User: How can a helical minibinder cover a site where greasy methionine, phenylalanine and leucine side chains lie among positively charged arginines and lysines? The target is a bacterial DUF1858 domain-containing protein.

Target sequence: MRHLDLNTPVAGLCSVYPELVNILRDLGFTEITRPGMLSTAGRFMTIPKGARLKGIDLALIRATLRKHGFEITEDVNE

Starting binder: SRRRVRQLKRIIRRVGRIVRRLRRIARRRVRAIRAAAGNFSPAETRRRIPAVRAAFAWAKTMHQLALTNLIDAQPELNEEDKEELYIATRRELP

Model: It has to bury nonpolar surface while leaving the charges access to water or a polar partner. All structures and outcomes here are predicted, not measured.

The starting binder's second helix lays Trp58, Thr61, Met62 and Leu65 across target Thr40, Ala41, Phe44 and Met45, while Gln64 and Thr68 meet target Leu53. Its third helix gathers around target Arg52.

User: What does Tyr86Val + Thr89Ile do to the binder?

Model: The predicted effect is strongly positive, and this mutant becomes the current lead. Both positions lie on the third helix. Valine rests against target Arg52 as tyrosine did, and isoleucine, like threonine, only grazes target Leu53. Binder Trp58 and Thr68 stop packing against target Thr40 and Leu53, respectively. These contacts do not explain so large a gain, and neither mutation can be credited alone.

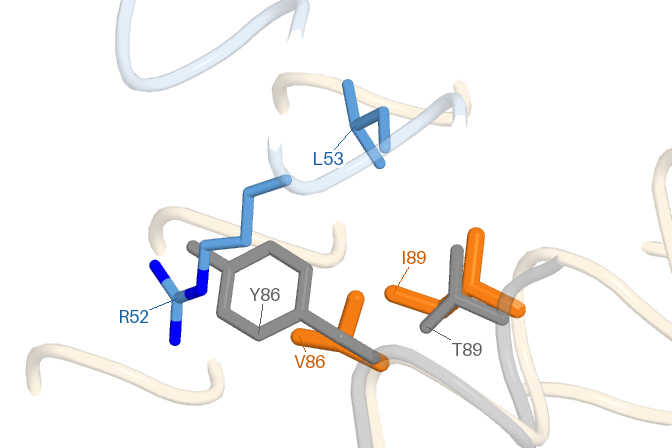
Tyr86Val + Thr89Ile beside target Arg52 and Leu53, with old side chains gray, new ones orange and target residues blue. Only one of the repeated predictions is pictured each time, with dashes for its possible hydrogen bonds; the discussion ignores those that don't recur across predictions.

User: What about Val86Gln?

Model: It ranks far lower than the current lead. Glutamine still lies against target Arg52, but binder Ala54, Thr61 and Leu65 lose their respective contacts with target Pro35, Ala41 and Met45. A longer, neutral polar side chain here may shift how the neighboring helix sits.

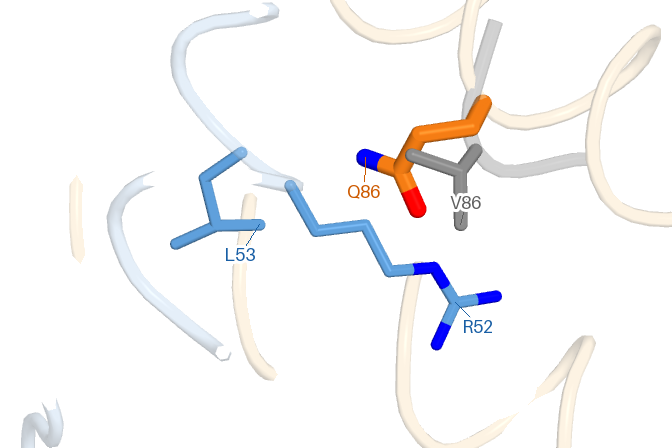
Val86Gln with target Arg52 and Leu53.

User: And Pro50Glu + Val86Leu?

Model: This mutant scores far below the current lead, so Val86 stays. On the second helix, Glu50 turns a glancing contact with target Pro35 into packing and forms a salt bridge with target Arg34. Leu86 keeps the contact with target Arg52, while binder Ala54 leaves target Pro35. The glutamine result makes the loss of valine a suspect, though the pair does not isolate it.

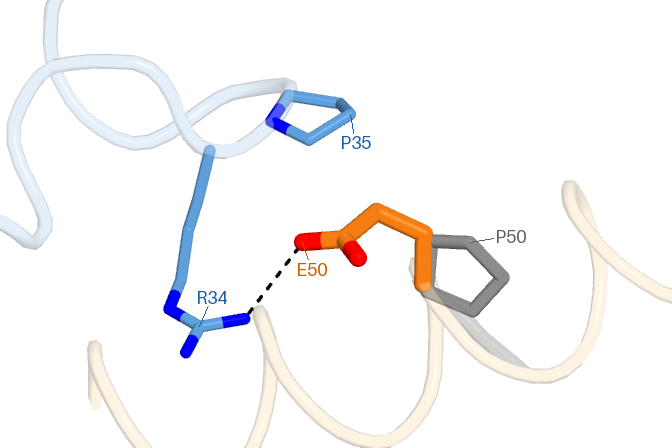
Pro50Glu with target Arg34 and Pro35.

User: How does Thr68Leu fare?

Model: It ranks higher and is carried forward. Threonine at this second-helix position hardly reaches target Arg52 and Leu53, whereas leucine nestles against both and against target Lys49. Lysine and arginine carry their charges on hydrocarbon stems, so leucine probably finds a nonpolar niche in this charged patch.

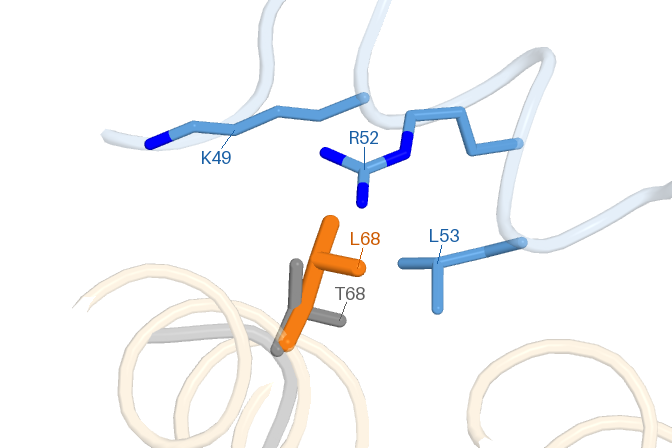
Thr68Leu among target Lys49, Arg52 and Leu53.

User: What happens with Asp72Gln?

Model: The ranking is essentially unchanged, and Asp72 stays. Its salt bridge from the second helix to target Arg52 gives way to faint contacts with target Lys49 and Arg52, and binder Thr61 and Leu68 lose some packing. Binder Glu83 now pairs with that arginine, which may compensate.

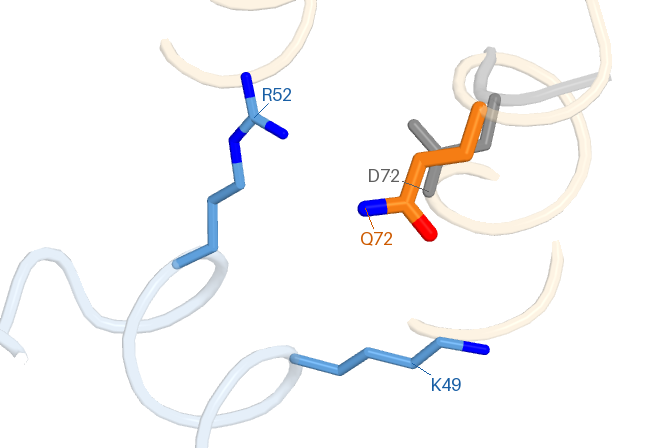
Asp72Gln near target Lys49 and Arg52.

User: And Gln64Leu + Leu65Tyr?

Model: The predicted effect is strongly negative. Leu64 touches target Leu53 as glutamine did. Leu65, however, spans target Phe44, Met45 and Lys49, and tyrosine retains only the lysine. Its rigid, hydroxyl-tipped ring may fit the nonpolar patch poorly, although either mutation could contribute.

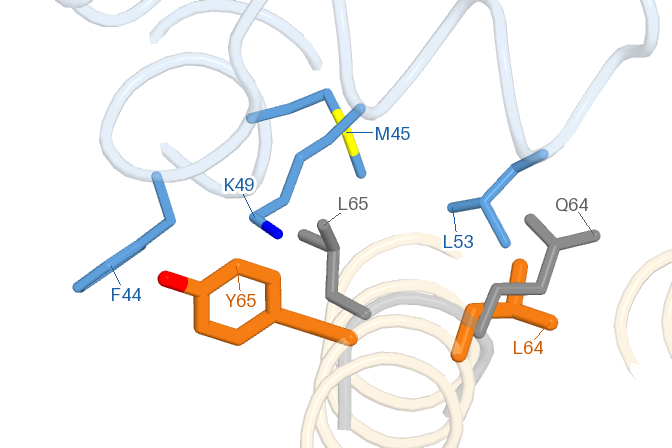
Gln64Leu + Leu65Tyr with target Phe44, Met45, Lys49 and Leu53.

User: What does Leu68Tyr do?

Model: It scores below the current lead. Tyrosine meets the same target residues, Lys49, Arg52 and Leu53, but binder Leu65 loses touch with the lysine, and the arginine trades binder Asp72 for Glu83. The ring seems to suit this niche less well than leucine's smaller, branched side chain.

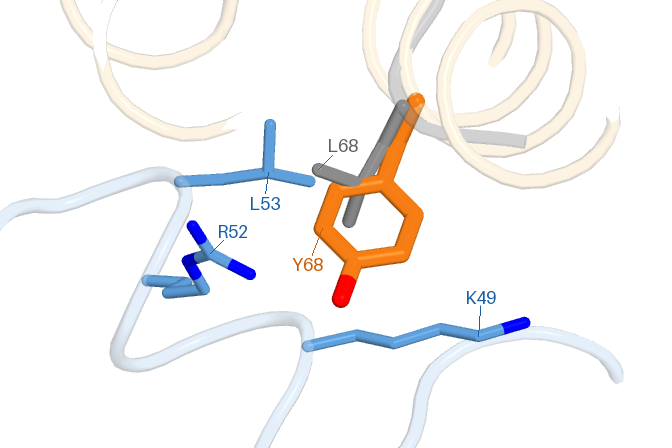
Leu68Tyr among target Lys49, Arg52 and Leu53.

User: How about Arg53Gln + Ala57Lys?

Model: This second-helix pair ranks lower. Position 53 only brushes target Arg34 either way. Ala57 sits against target Met37, while lysine instead forms a salt bridge with target Glu31 and lies along target Arg34. Repulsion from that arginine and the lost methionine contact may outweigh the new ion pair.

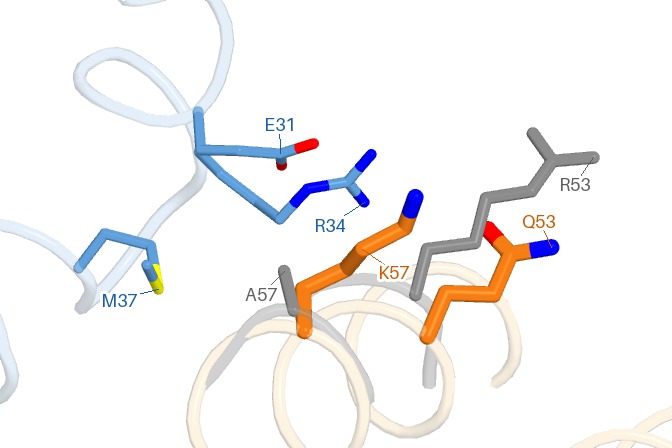
Arg53Gln + Ala57Lys with target Glu31, Arg34 and Met37.

User: And Ala54Val?

Model: Its predicted effect is negative. Alanine on the second helix fits against target Pro35, whereas valine contacts target Met37 instead. A lone methyl group probably allows a close approach to this target loop that a branched side chain prevents.

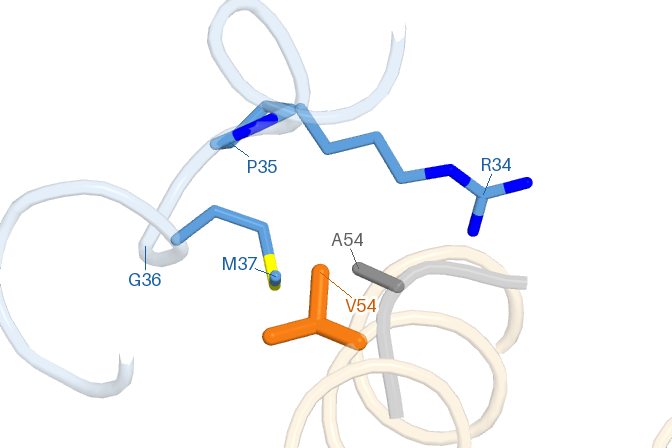
Ala54Val beside target Arg34, Pro35, Gly36 and Met37.

User: What comes of Pro50Glu + Trp58Ile?

Model: The mutant scores above the current lead and replaces it. Glu50 settles against target Pro35, which proline scarcely reached, this time without a salt bridge. Position 58 moves from target Ala41 to Gly36 and Met37, and binder Ala57 gives up that methionine. The smaller isoleucine may fit the edge of the loop better, but the gain belongs to the pair.

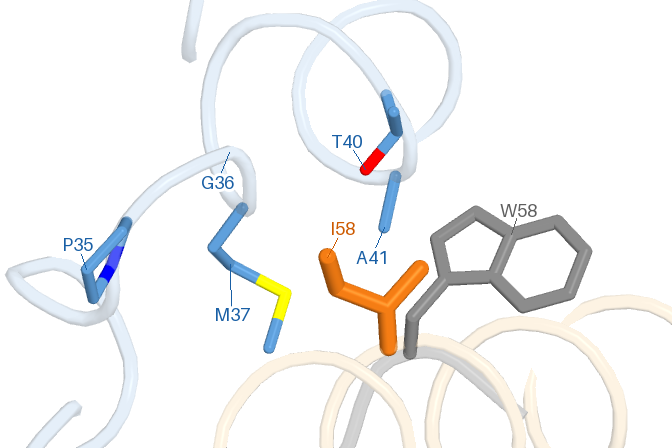
Trp58Ile with target Pro35, Gly36, Met37, Thr40 and Ala41.

User: What about Arg53Trp?

Model: It ranks about level and is not kept. Tryptophan, like arginine, only skims target Arg34. Binder Ala57 picks up a contact with that residue, to no evident benefit.

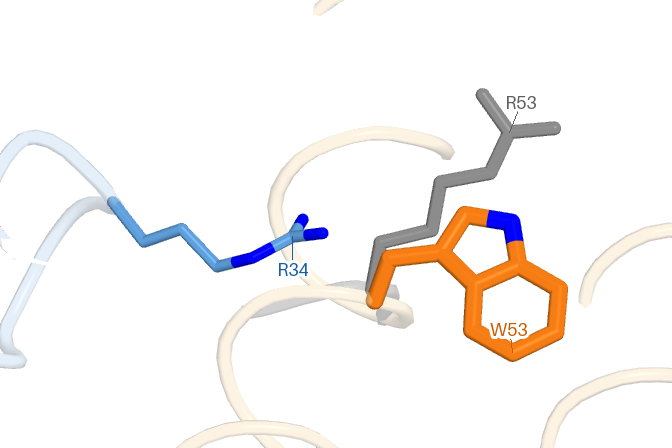
Arg53Trp near target Arg34.

User: And Leu65Lys + Leu68Phe?

Model: This mutant ranks far lower. In the current lead, Leu65 covers target Phe44 and Met45, and Leu68 covers target Lys49, Arg52 and Leu53. The mutant cannot be placed reliably on the target, so its contacts are unknown. A charge facing nonpolar surface and a ring in the leucine niche are both plausible liabilities.

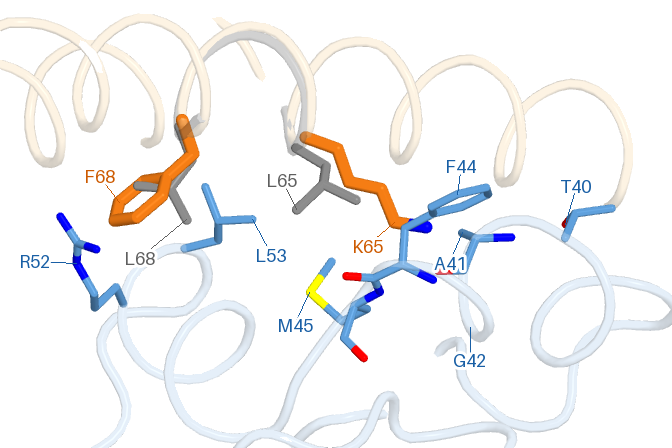
Leu65Lys + Leu68Phe laid onto the earlier design's pose, near target Phe44, Met45, Arg52 and Leu53.

User: How does Arg53Met compare?

Model: The predicted effect is neutral, so arginine stays. Methionine also remains at the fringe of target Arg34, and binder Ala57 again gains a contact there. Position 53 appears too peripheral for its charge to matter much.

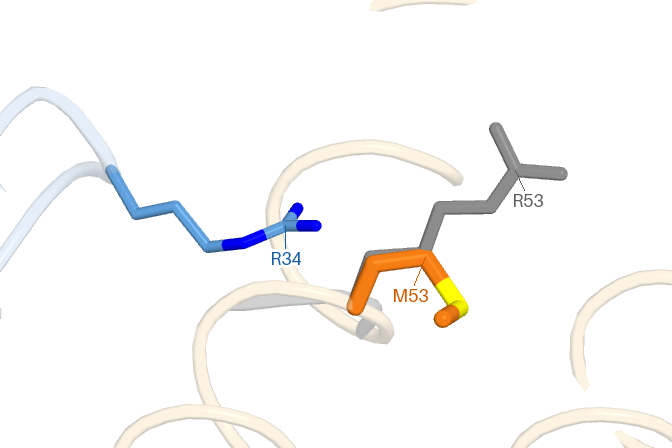
Arg53Met near target Arg34.

User: What does Met62Trp + Val86Glu do?

Model: It scores on a par with the current lead, which stands. Trp62 keeps methionine's contacts with target Ala41 and Phe44 and adds Thr40. Glu86 lies against target Arg52, as valine does, and also forms a salt bridge with it. That pairing might explain why glutamate is tolerated where glutamine is not, or the two mutations may offset each other.

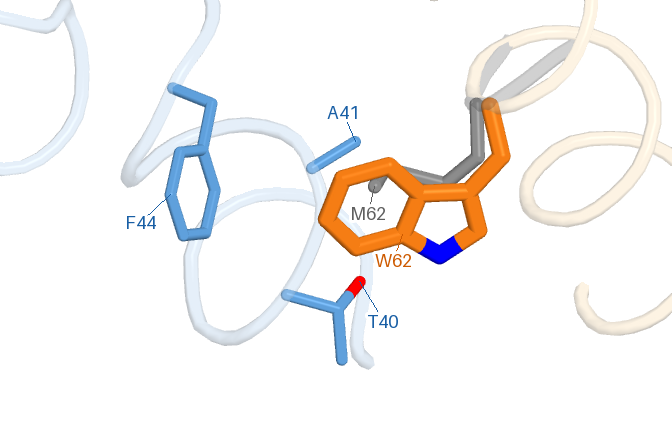
Met62Trp with target Thr40, Ala41 and Phe44.

User: And Thr61Trp + Leu68Tyr?

Model: The pair scores below the current lead. Trp61 retains threonine's contacts with target Met37 and Ala41 and extends to Met45. Tyr68 keeps leucine's partners, while target Arg52 switches from binder Asp72 to Glu79 and Glu83. Tyrosine is unfavorable here on its own, so it probably contributes, and the added contacts do not rescue the mutant.

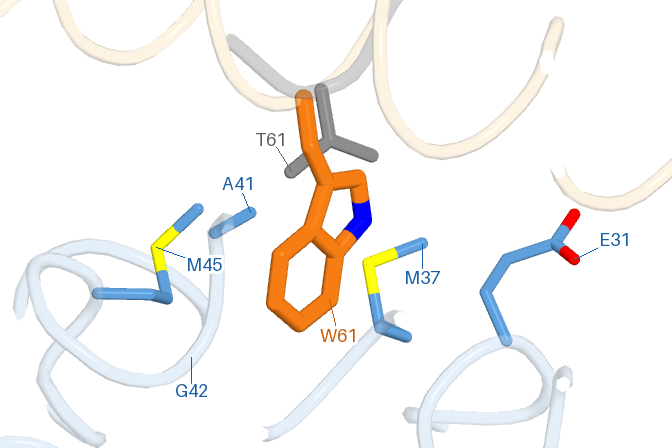
Thr61Trp with target Glu31, Met37, Ala41, Gly42 and Met45.

User: How about Arg53Glu + Gln64Arg?

Model: The ranking hardly moves, and neither mutation is kept. Glu53 makes only marginal contact with target Arg34 despite the opposite charge. Arg64 preserves the packing against target Leu53 and, along with binder Arg90, gains a hydrogen bond to its backbone. Binder Leu68 loses target Arg52, perhaps cancelling any benefit.

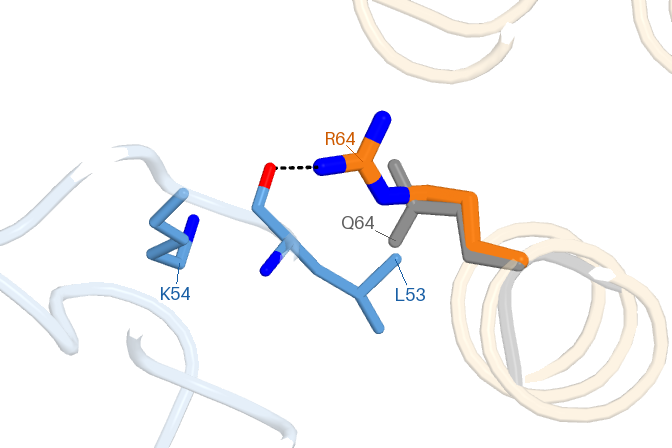
Gln64Arg beside target Leu53 and Lys54.

User: What about Arg53Glu + Ile58Val?

Model: The predicted effect is negligible, leaving the current lead in place. Position 53 again just grazes target Arg34. Valine, a carbon shorter than isoleucine, keeps target Met37 but loses Gly36, suggesting that the glycine contact is dispensable.

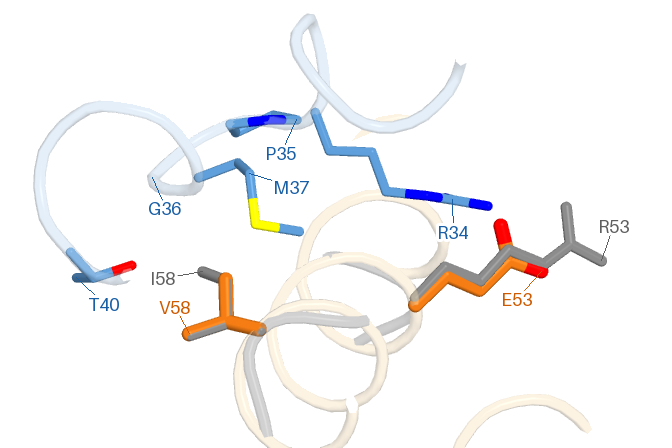
Arg53Glu + Ile58Val with target Arg34, Pro35, Gly36, Met37 and Thr40.

User: Which design ranks highest overall?

Model: The one carrying Pro50Glu + Trp58Ile + Thr68Leu + Tyr86Val + Thr89Ile. It scores far above the start, and its interface is predicted with confidence.

Its sequence: SRRRVRQLKRIIRRVGRIVRRLRRIARRRVRAIRAAAGNFSPAETRRRIEAVRAAFAIAKTMHQLALLNLIDAQPELNEEDKEELVIAIRRELP

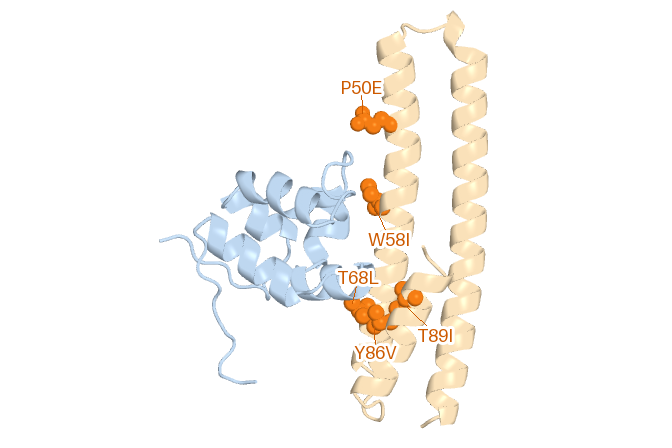
The whole final complex, with the target pale blue, the binder pale orange and side chains that differ from the start as orange spheres.

User: So what does this target want from a binder?

Model: The predictions favor a helical face of mostly nonpolar, moderately sized side chains. Leucine suits binder position 65, over target Phe44 and Met45, and position 68, against target Lys49, Arg52 and Leu53. Binder Thr61 and Met62 continue the surface over target Met37, Ala41 and Phe44, with isoleucine or valine at 58 beside that methionine. Binder Glu50 and a small Ala54 meet target Pro35, and several lower-ranked mutants lose the alanine's contact.

On the third helix, the favored combination is Val86 and Ile89, against target Arg52 and Leu53. Polar groups complete the site: binder Asn69 hydrogen-bonds to target Lys49, binder Asp72 pairs with target Arg52, and binder Arg90 hydrogen-bonds to that arginine's backbone. Binder position 72 also accepts glutamine, and 53 tolerates varied chemistry.

In the binder, the predictions disfavor tyrosine at 68, valine at 54 and glutamine at 86. Paired mutations also cast doubt on lysine or tyrosine at 65, phenylalanine at 68, lysine at 57 and leucine at 86. Extra salt bridges and larger rings bring no reliable gain, so close nonpolar fit appears to come first.